Scientist: The target is 2-iminobutanoate/2-iminopropanoate deaminase, and the binder is a nanobody.

Target sequence: MTIKRLQPEERLTGAVVHGHTVYLAGQVADDPTLDAEGQTADILRQIDALLAEAGTSSARLLSVQIFLSDMNDMAAMNRAWDAWLDRDAKPARATVEARLADPRWKVEITGIAALP

Starting nanobody: EVQLVESGGGLVQPGGSLRLSCAASGFSIEYYGMSWVRQAPGKGLEWIGRIWSSGRTDYNPSLESLVTISRDNSKNTLYLQMNSLRAEDTATYYCARQYRYTLLPGLEGLRYWGQGTTVTVSS

Co-folded model of the target and the binder:
Amino acid sequence: MTIKRLQPEERLTGAVVHGHTVYLAGQVADDPTLDAEGQTADILRQIDALLAEAGTSSARLLSVQIFLSDMNDMAAMNRAWDAWLDRDAKPARATVEARLADPRWKVEITGIAALP
Amino acid sequence: EVQLVESGGGLVQPGGSLRLSCAASGFSIEYYGMSWVRQAPGKGLEWIGRIWSSGRTDYNPSLESLVTISRDNSKNTLYLQMNSLRAEDTATYYCARQYRYTLLPGLEGLRYWGQGTTVTVSS
């Protein structure tokens, strides 16, 4: 089966498609000056766009991992998540605290989705 | 095969206005931060501003009153509107695409660059 690589950069690829599965790189906010709610909203918009480029949608997300630099930002992250979420297609989700690669990033989200 | 091609440069009189274009191919500008940068003859690179993938813009504070960055996602094209031009605005103007997954300071965060278009402000 062909491996399709979307949004490649020097050390990683934004999404990899193999078979019927899409694997997302960790997504971070484009604008790091946003608060946790804003960074989450930006990340989810980027995920929607990247999944659409792959030929699928957020309704087909299977598994999501959320990393917060500060667990006190859980409520802010959830506000953006809840505003975006399809209640009929909730993915499996885990949220943990982690030191992110840049101190300005408050949220990082990775995930796996199915193609139709 | 990411390519950025600037156009619209040329000779303009002091006090005039000019709109530069940056045609992108090999990617959709909608999903990336995009910047304009200039280099005056014999000088270093000067960051002008950016449009984030969300459409939000921010600018070098010293240029903010003179420039506007916009884009047309359907044409995959970035624009720089410059007004009230002065001799010190004479430069080669570049558009550049930011890294998406790597956050680097300043101009180091710009991965792909066009070849530039030259603006000369002179009577």

Where is the site?

Colleague: It spans target loops around Q7 to L12, G26 to T33 and D102 to W105, plus helical residues including R45 and Q46. All structures and binding effects here are computed predictions, not measurements. Numbering is sequential along each chain, with no antibody scheme.

Scientist: Assume W52->R + R100->Y are introduced into the binder. Is binding predicted to drop?

Colleague: Yes, it is predicted to drop sharply. In the starting design, our baseline, W52 in CDR2 rests against target D30, D31 and P32, while R100 in CDR3 hydrogen-bonds to target Q7, E9 and Q46. The variant cannot be placed reliably, so its contacts can't apportion the blame.

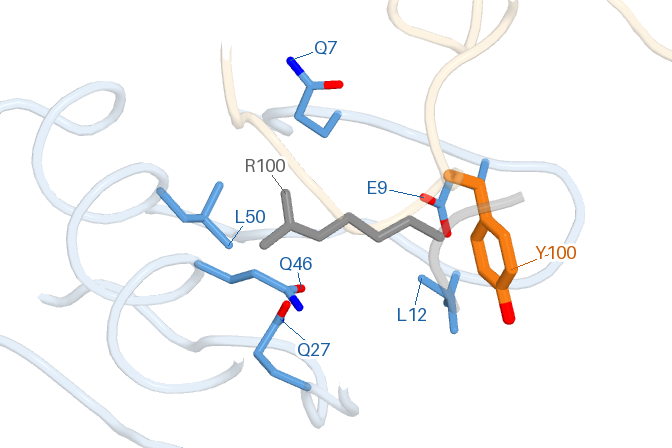
Binder R100->Y near target Q7, E9 and Q46, with the old side chain gray, the new one orange and target residues blue. The close-ups each come from a single predicted structure, whose polar contacts are dashed; the text follows the consensus of the predictions, so the two can differ.

Scientist: Should W52->R alone go into affinity maturation?

Colleague: No, it is predicted to undermine binding severely, again with no dependable bound arrangement. A positive charge might look suited to target D30 and D31, but this loop probably needs the flat packing surface of a ring.

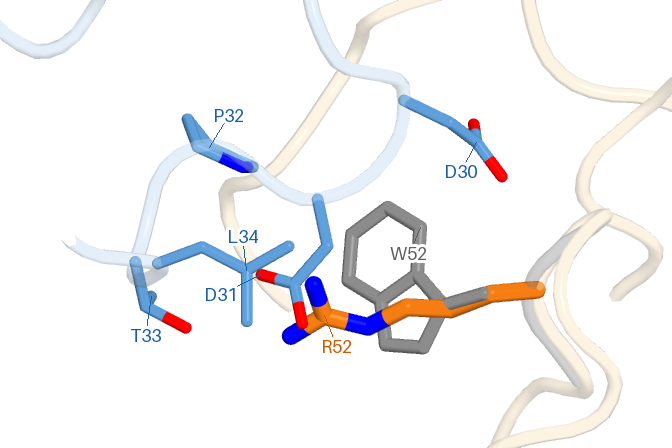
Binder W52->R, laid onto the earlier design's pose, beside target D30, D31 and P32.

Scientist: Determine whether binding rises after Y99->W + R100->S + Y101->R.

Colleague: No, predicted binding falls. In CDR3, W99 lies against target E9 and L12 but loses the hydrogen bond to E10, and S100 gives up arginine's bonds. R101 forms a salt bridge with target E108, yet lacks tyrosine's packing against target E9, G14 and Q27. The new charge pair apparently cannot cover the combined losses.

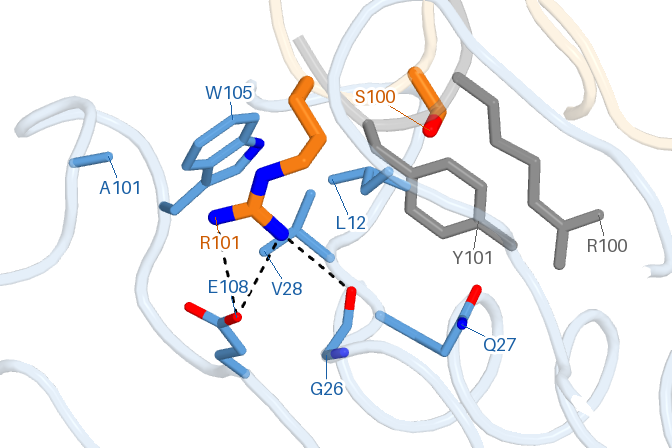
Binder Y101->R + R100->S among target L12, G26, W105 and E108.

Scientist: Does S53->R make the binder stick better?

Colleague: No, modelled binding is much worse. S53 in CDR2 hydrogen-bonds to target D30 and R45 through both backbone and side chain. The variant has no trustworthy placement; arginine plausibly crowds this spot and repels target R45.

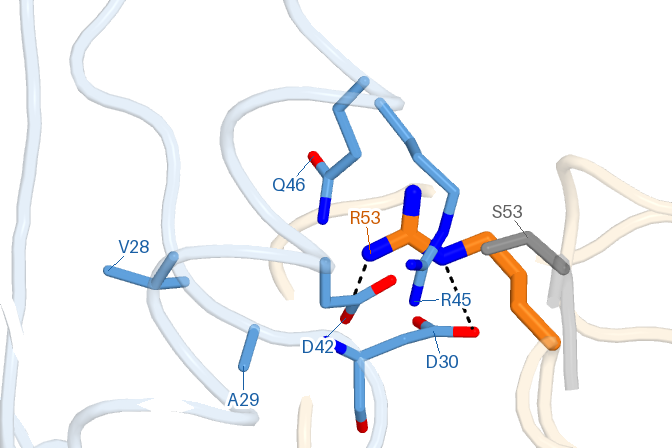
Binder S53->R near target D30, D42, R45 and Q46.

Scientist: Suppose Y99->A is introduced. Is binding expected to drop?

Colleague: No, it is expected to stay about level, and the baseline keeps Y99. Alanine loses the packing against target E9 and the hydrogen bond to E10, but binder R97 picks up a salt bridge with target E9, which may compensate.

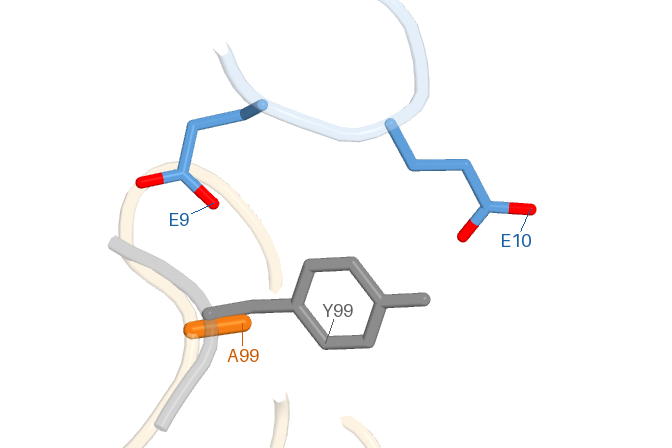
Binder Y99->A beside target E9 and E10.

Scientist: Does P105->D belong in the maturation round?

Colleague: Yes, it is predicted to boost binding and joins the baseline. P105 in CDR3 has no lasting contact, whereas aspartate forms a salt bridge with target R104. Binder R97 also pairs with target E9, though some CDR3 contacts with target Q7 and E9 go. Matching opposite charges likely explains the gain.

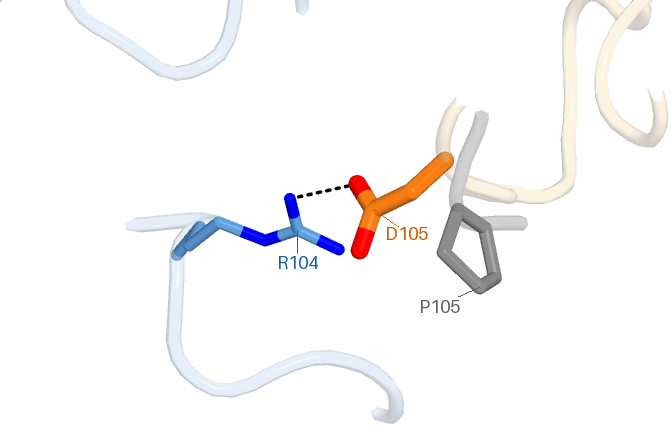
Binder P105->D beside target R104.

Scientist: Does binding rise after G33->S + L104->P?

Colleague: No, computed binding falls. Binder position 33 in CDR1 only grazes target D30 before and after, and P104 in CDR3 brushes target R104 where leucine makes no stable contact. These contacts don't explain the decline, though proline may restrict the loop's shape.

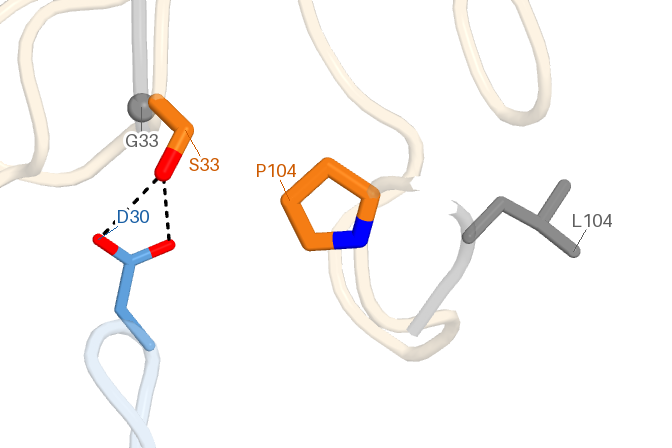
Binder G33->S + L104->P, shown with target D30.

Scientist: In your view, does G33->S + Y101->I give a better grip?

Colleague: No, the predicted grip is far weaker. S33 gains a backbone hydrogen bond to target D30. However, Y101 hydrogen-bonds to target Q7 and Q27 and nestles against E9, L12 and G14, while isoleucine keeps only L12. Binder L103 also loses packing against target P32 and R104. Losing the tyrosine is the likelier cause, though this pair doesn't isolate it.

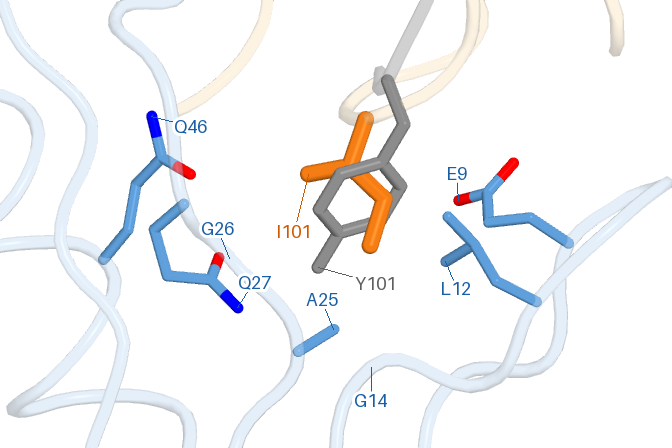
Binder Y101->I among target E9, L12, G14 and Q27.

Scientist: Assume W52->D is made. Is binding predicted to drop?

Colleague: Yes, a large drop is predicted, with no convincing bound position. Aspartate removes the ring lying against target D30, D31 and P32 and brings negative charge toward an acidic loop. Since arginine also does badly, the missing ring is the likely common factor.

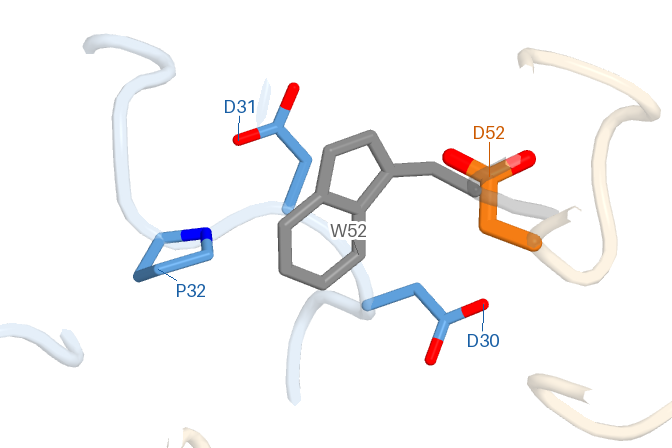
Binder W52->D facing target D30, D31 and P32.

Scientist: Should Y101->A go forward into maturation?

Colleague: No, it is expected to weaken binding greatly, and the complex's arrangement becomes uncertain. Alanine has neither a hydroxyl for hydrogen bonding nor a ring to fill the space by target E9, L12 and G14. This single change suggests that Y101 is an anchor.

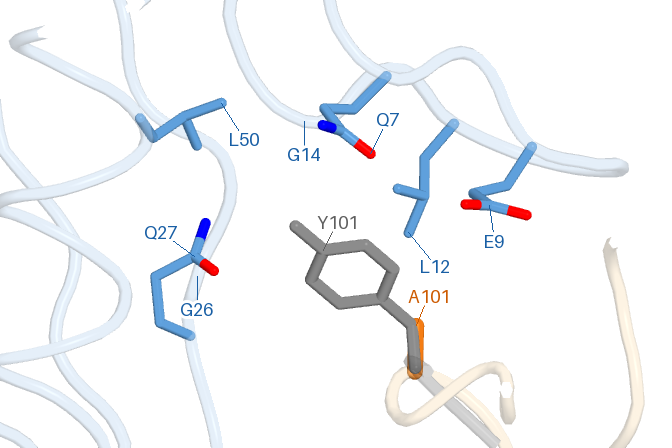
Binder Y101->A among target Q7, E9, L12, G14 and Q27.

Scientist: Determine whether binding rises with Y32->F + G33->S + W52->F.

Colleague: Yes, predicted binding rises, making this the baseline. F32 in CDR1 settles against target Q7, which tyrosine only skims in the previous baseline. S33 hydrogen-bonds to target D30, and F52 preserves the packing against target D30, D31 and P32, so a smaller ring seems sufficient. No change earns the credit alone, and G33->S also appears in variants that fare worse.

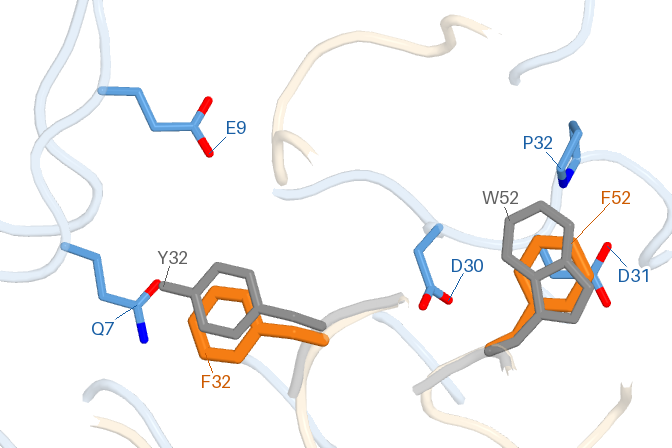
Binder W52->F + Y32->F near target Q7, D30, D31 and P32.

Scientist: Would Q98->H + E108->R help the binder stick?

Colleague: Yes, modelled binding improves, and both enter the baseline. Neither CDR3 position touches the target consistently, before or after, so the effect looks indirect. Elsewhere, binder R50 gains a salt bridge with target D30 and binder Y99 a hydrogen bond to target E10, while some other contacts go. A more positive binder may suit this acidic site.

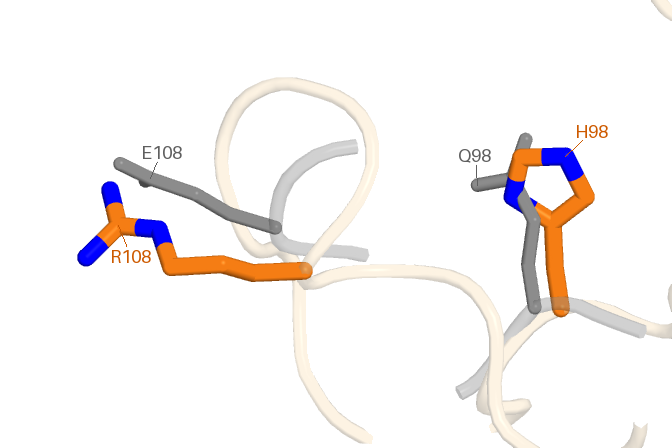
Binder Q98->H + E108->R, with no target residue close enough to draw.

Scientist: Suppose F52->Y is introduced. Does predicted binding drop?

Colleague: No, it is predicted to stay roughly level, so F52 remains. Both rings lie against target D30 and D31, and the hydroxyl appears to add little. That fits a position that mainly needs an aromatic face.

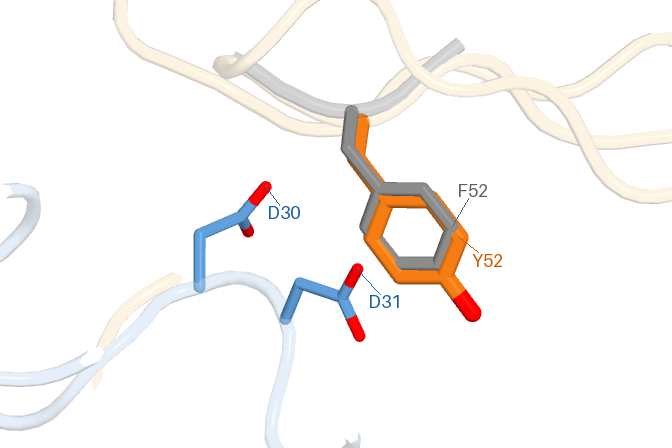
Binder F52->Y beside target D30 and D31.

Scientist: Should Y31->F + Y99->V enter affinity maturation?

Colleague: No, the pair is predicted to weaken binding. In CDR1, F31 still meets target A49 but loses packing against R45 and a backbone hydrogen bond to Q46. V99 hardly reaches target E9 and no longer engages E10. Alanine's tolerance at 99 hints that position 31 matters, but that comparison uses an earlier baseline.

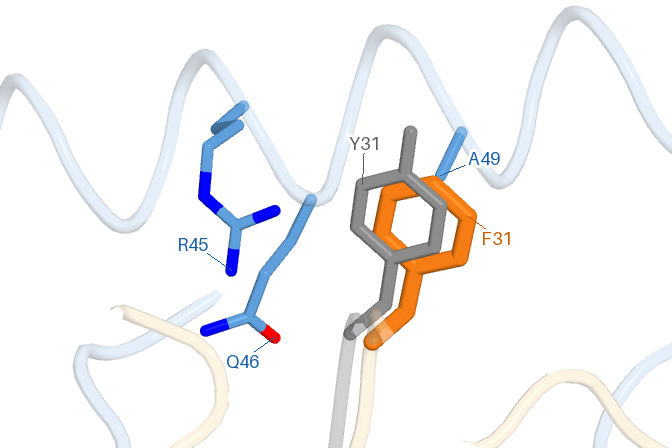
Binder Y31->F near target R45, Q46 and A49.

Scientist: Tell me whether binding rises after R100->T + R111->Y.

Colleague: No, computed binding falls. T100 hydrogen-bonds to target E9 but loses arginine's contacts with target Q27 and Q46. Y111 in CDR3 trades a salt bridge with target E10 for packing and a hydrogen bond to that residue's backbone. Lost reach, lost positive charge or both could be responsible.

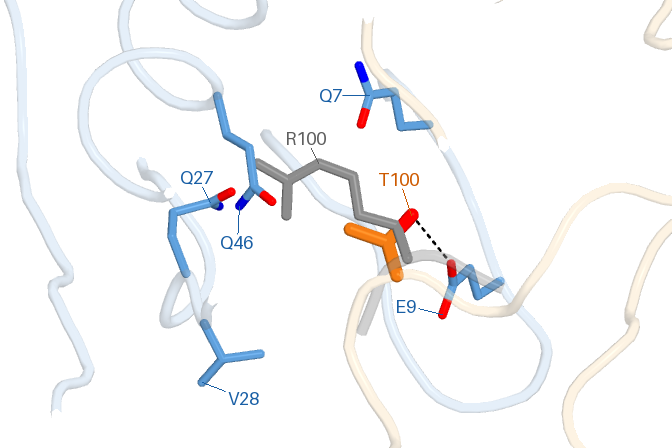
Binder R100->T among target E9, Q27 and Q46.

Scientist: Does R56->Q make the binder hold on better?

Colleague: No, it worsens predicted binding. R56 in CDR2 makes a salt bridge with target D31 and a hydrogen bond to T33, whereas glutamine only brushes target D31 and L34. Binder R50 also loses its bridge to target D30. A neutral amide seems a poor substitute beside these aspartates.

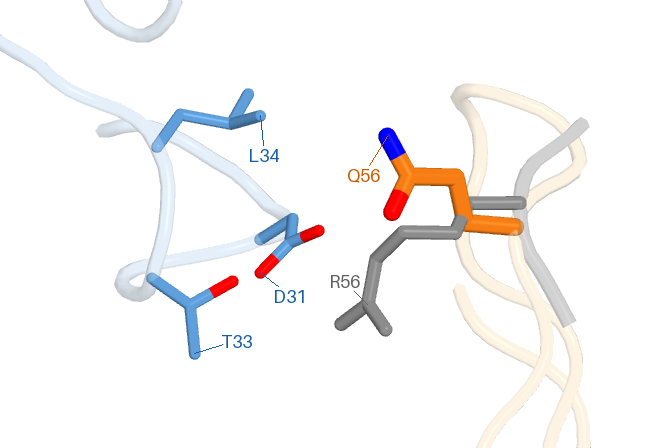
Binder R56->Q near target D31, T33 and L34.

Scientist: Which design comes out best overall?

Colleague: The one carrying Y32->F + G33->S + W52->F + Q98->H + P105->D + E108->R. Its predicted binding is far better than the starting design's, with moderate confidence in the interface.

Final sequence: EVQLVESGGGLVQPGGSLRLSCAASGFSIEYFSMSWVRQAPGKGLEWIGRIFSSGRTDYNPSLESLVTISRDNSKNTLYLQMNSLRAEDTATYYCARHYRYTLLDGLRGLRYWGQGTTVTVSS

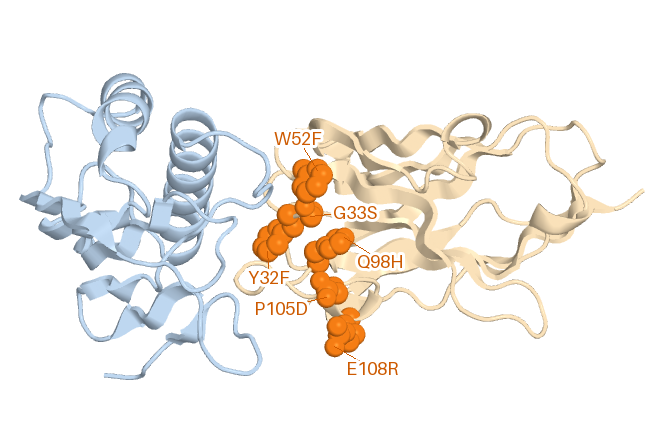
The whole final complex, with the target pale blue, the binder pale orange and side chains that differ from the start as orange spheres.

Scientist: What does this target want from a binder?

Colleague: The predictions favor an aromatic ring at binder position 52 against target D30 and D31, a small hydrogen-bonding serine at 53, and tyrosine at 101 beside target E9, L12 and G14. They also favor positive partners for the acidic loops, most clearly binder R56, with R50 and R111 making similar bridges. Aspartate at binder 105 helps when introduced, though its bridge to target R104 is not among the final contacts.

Support for binder Y31, F32, S33, H98, R100, R108 and R111 comes from combined changes, so it is less certain. Binder L103 lies against target P32 and W105 but is never varied, while position 99 tolerates alanine in the starting design. The predictions argue against a charged residue replacing the ring at 52, a bulky arginine at 53, a neutral glutamine at 56, and a small or aliphatic side chain at 101.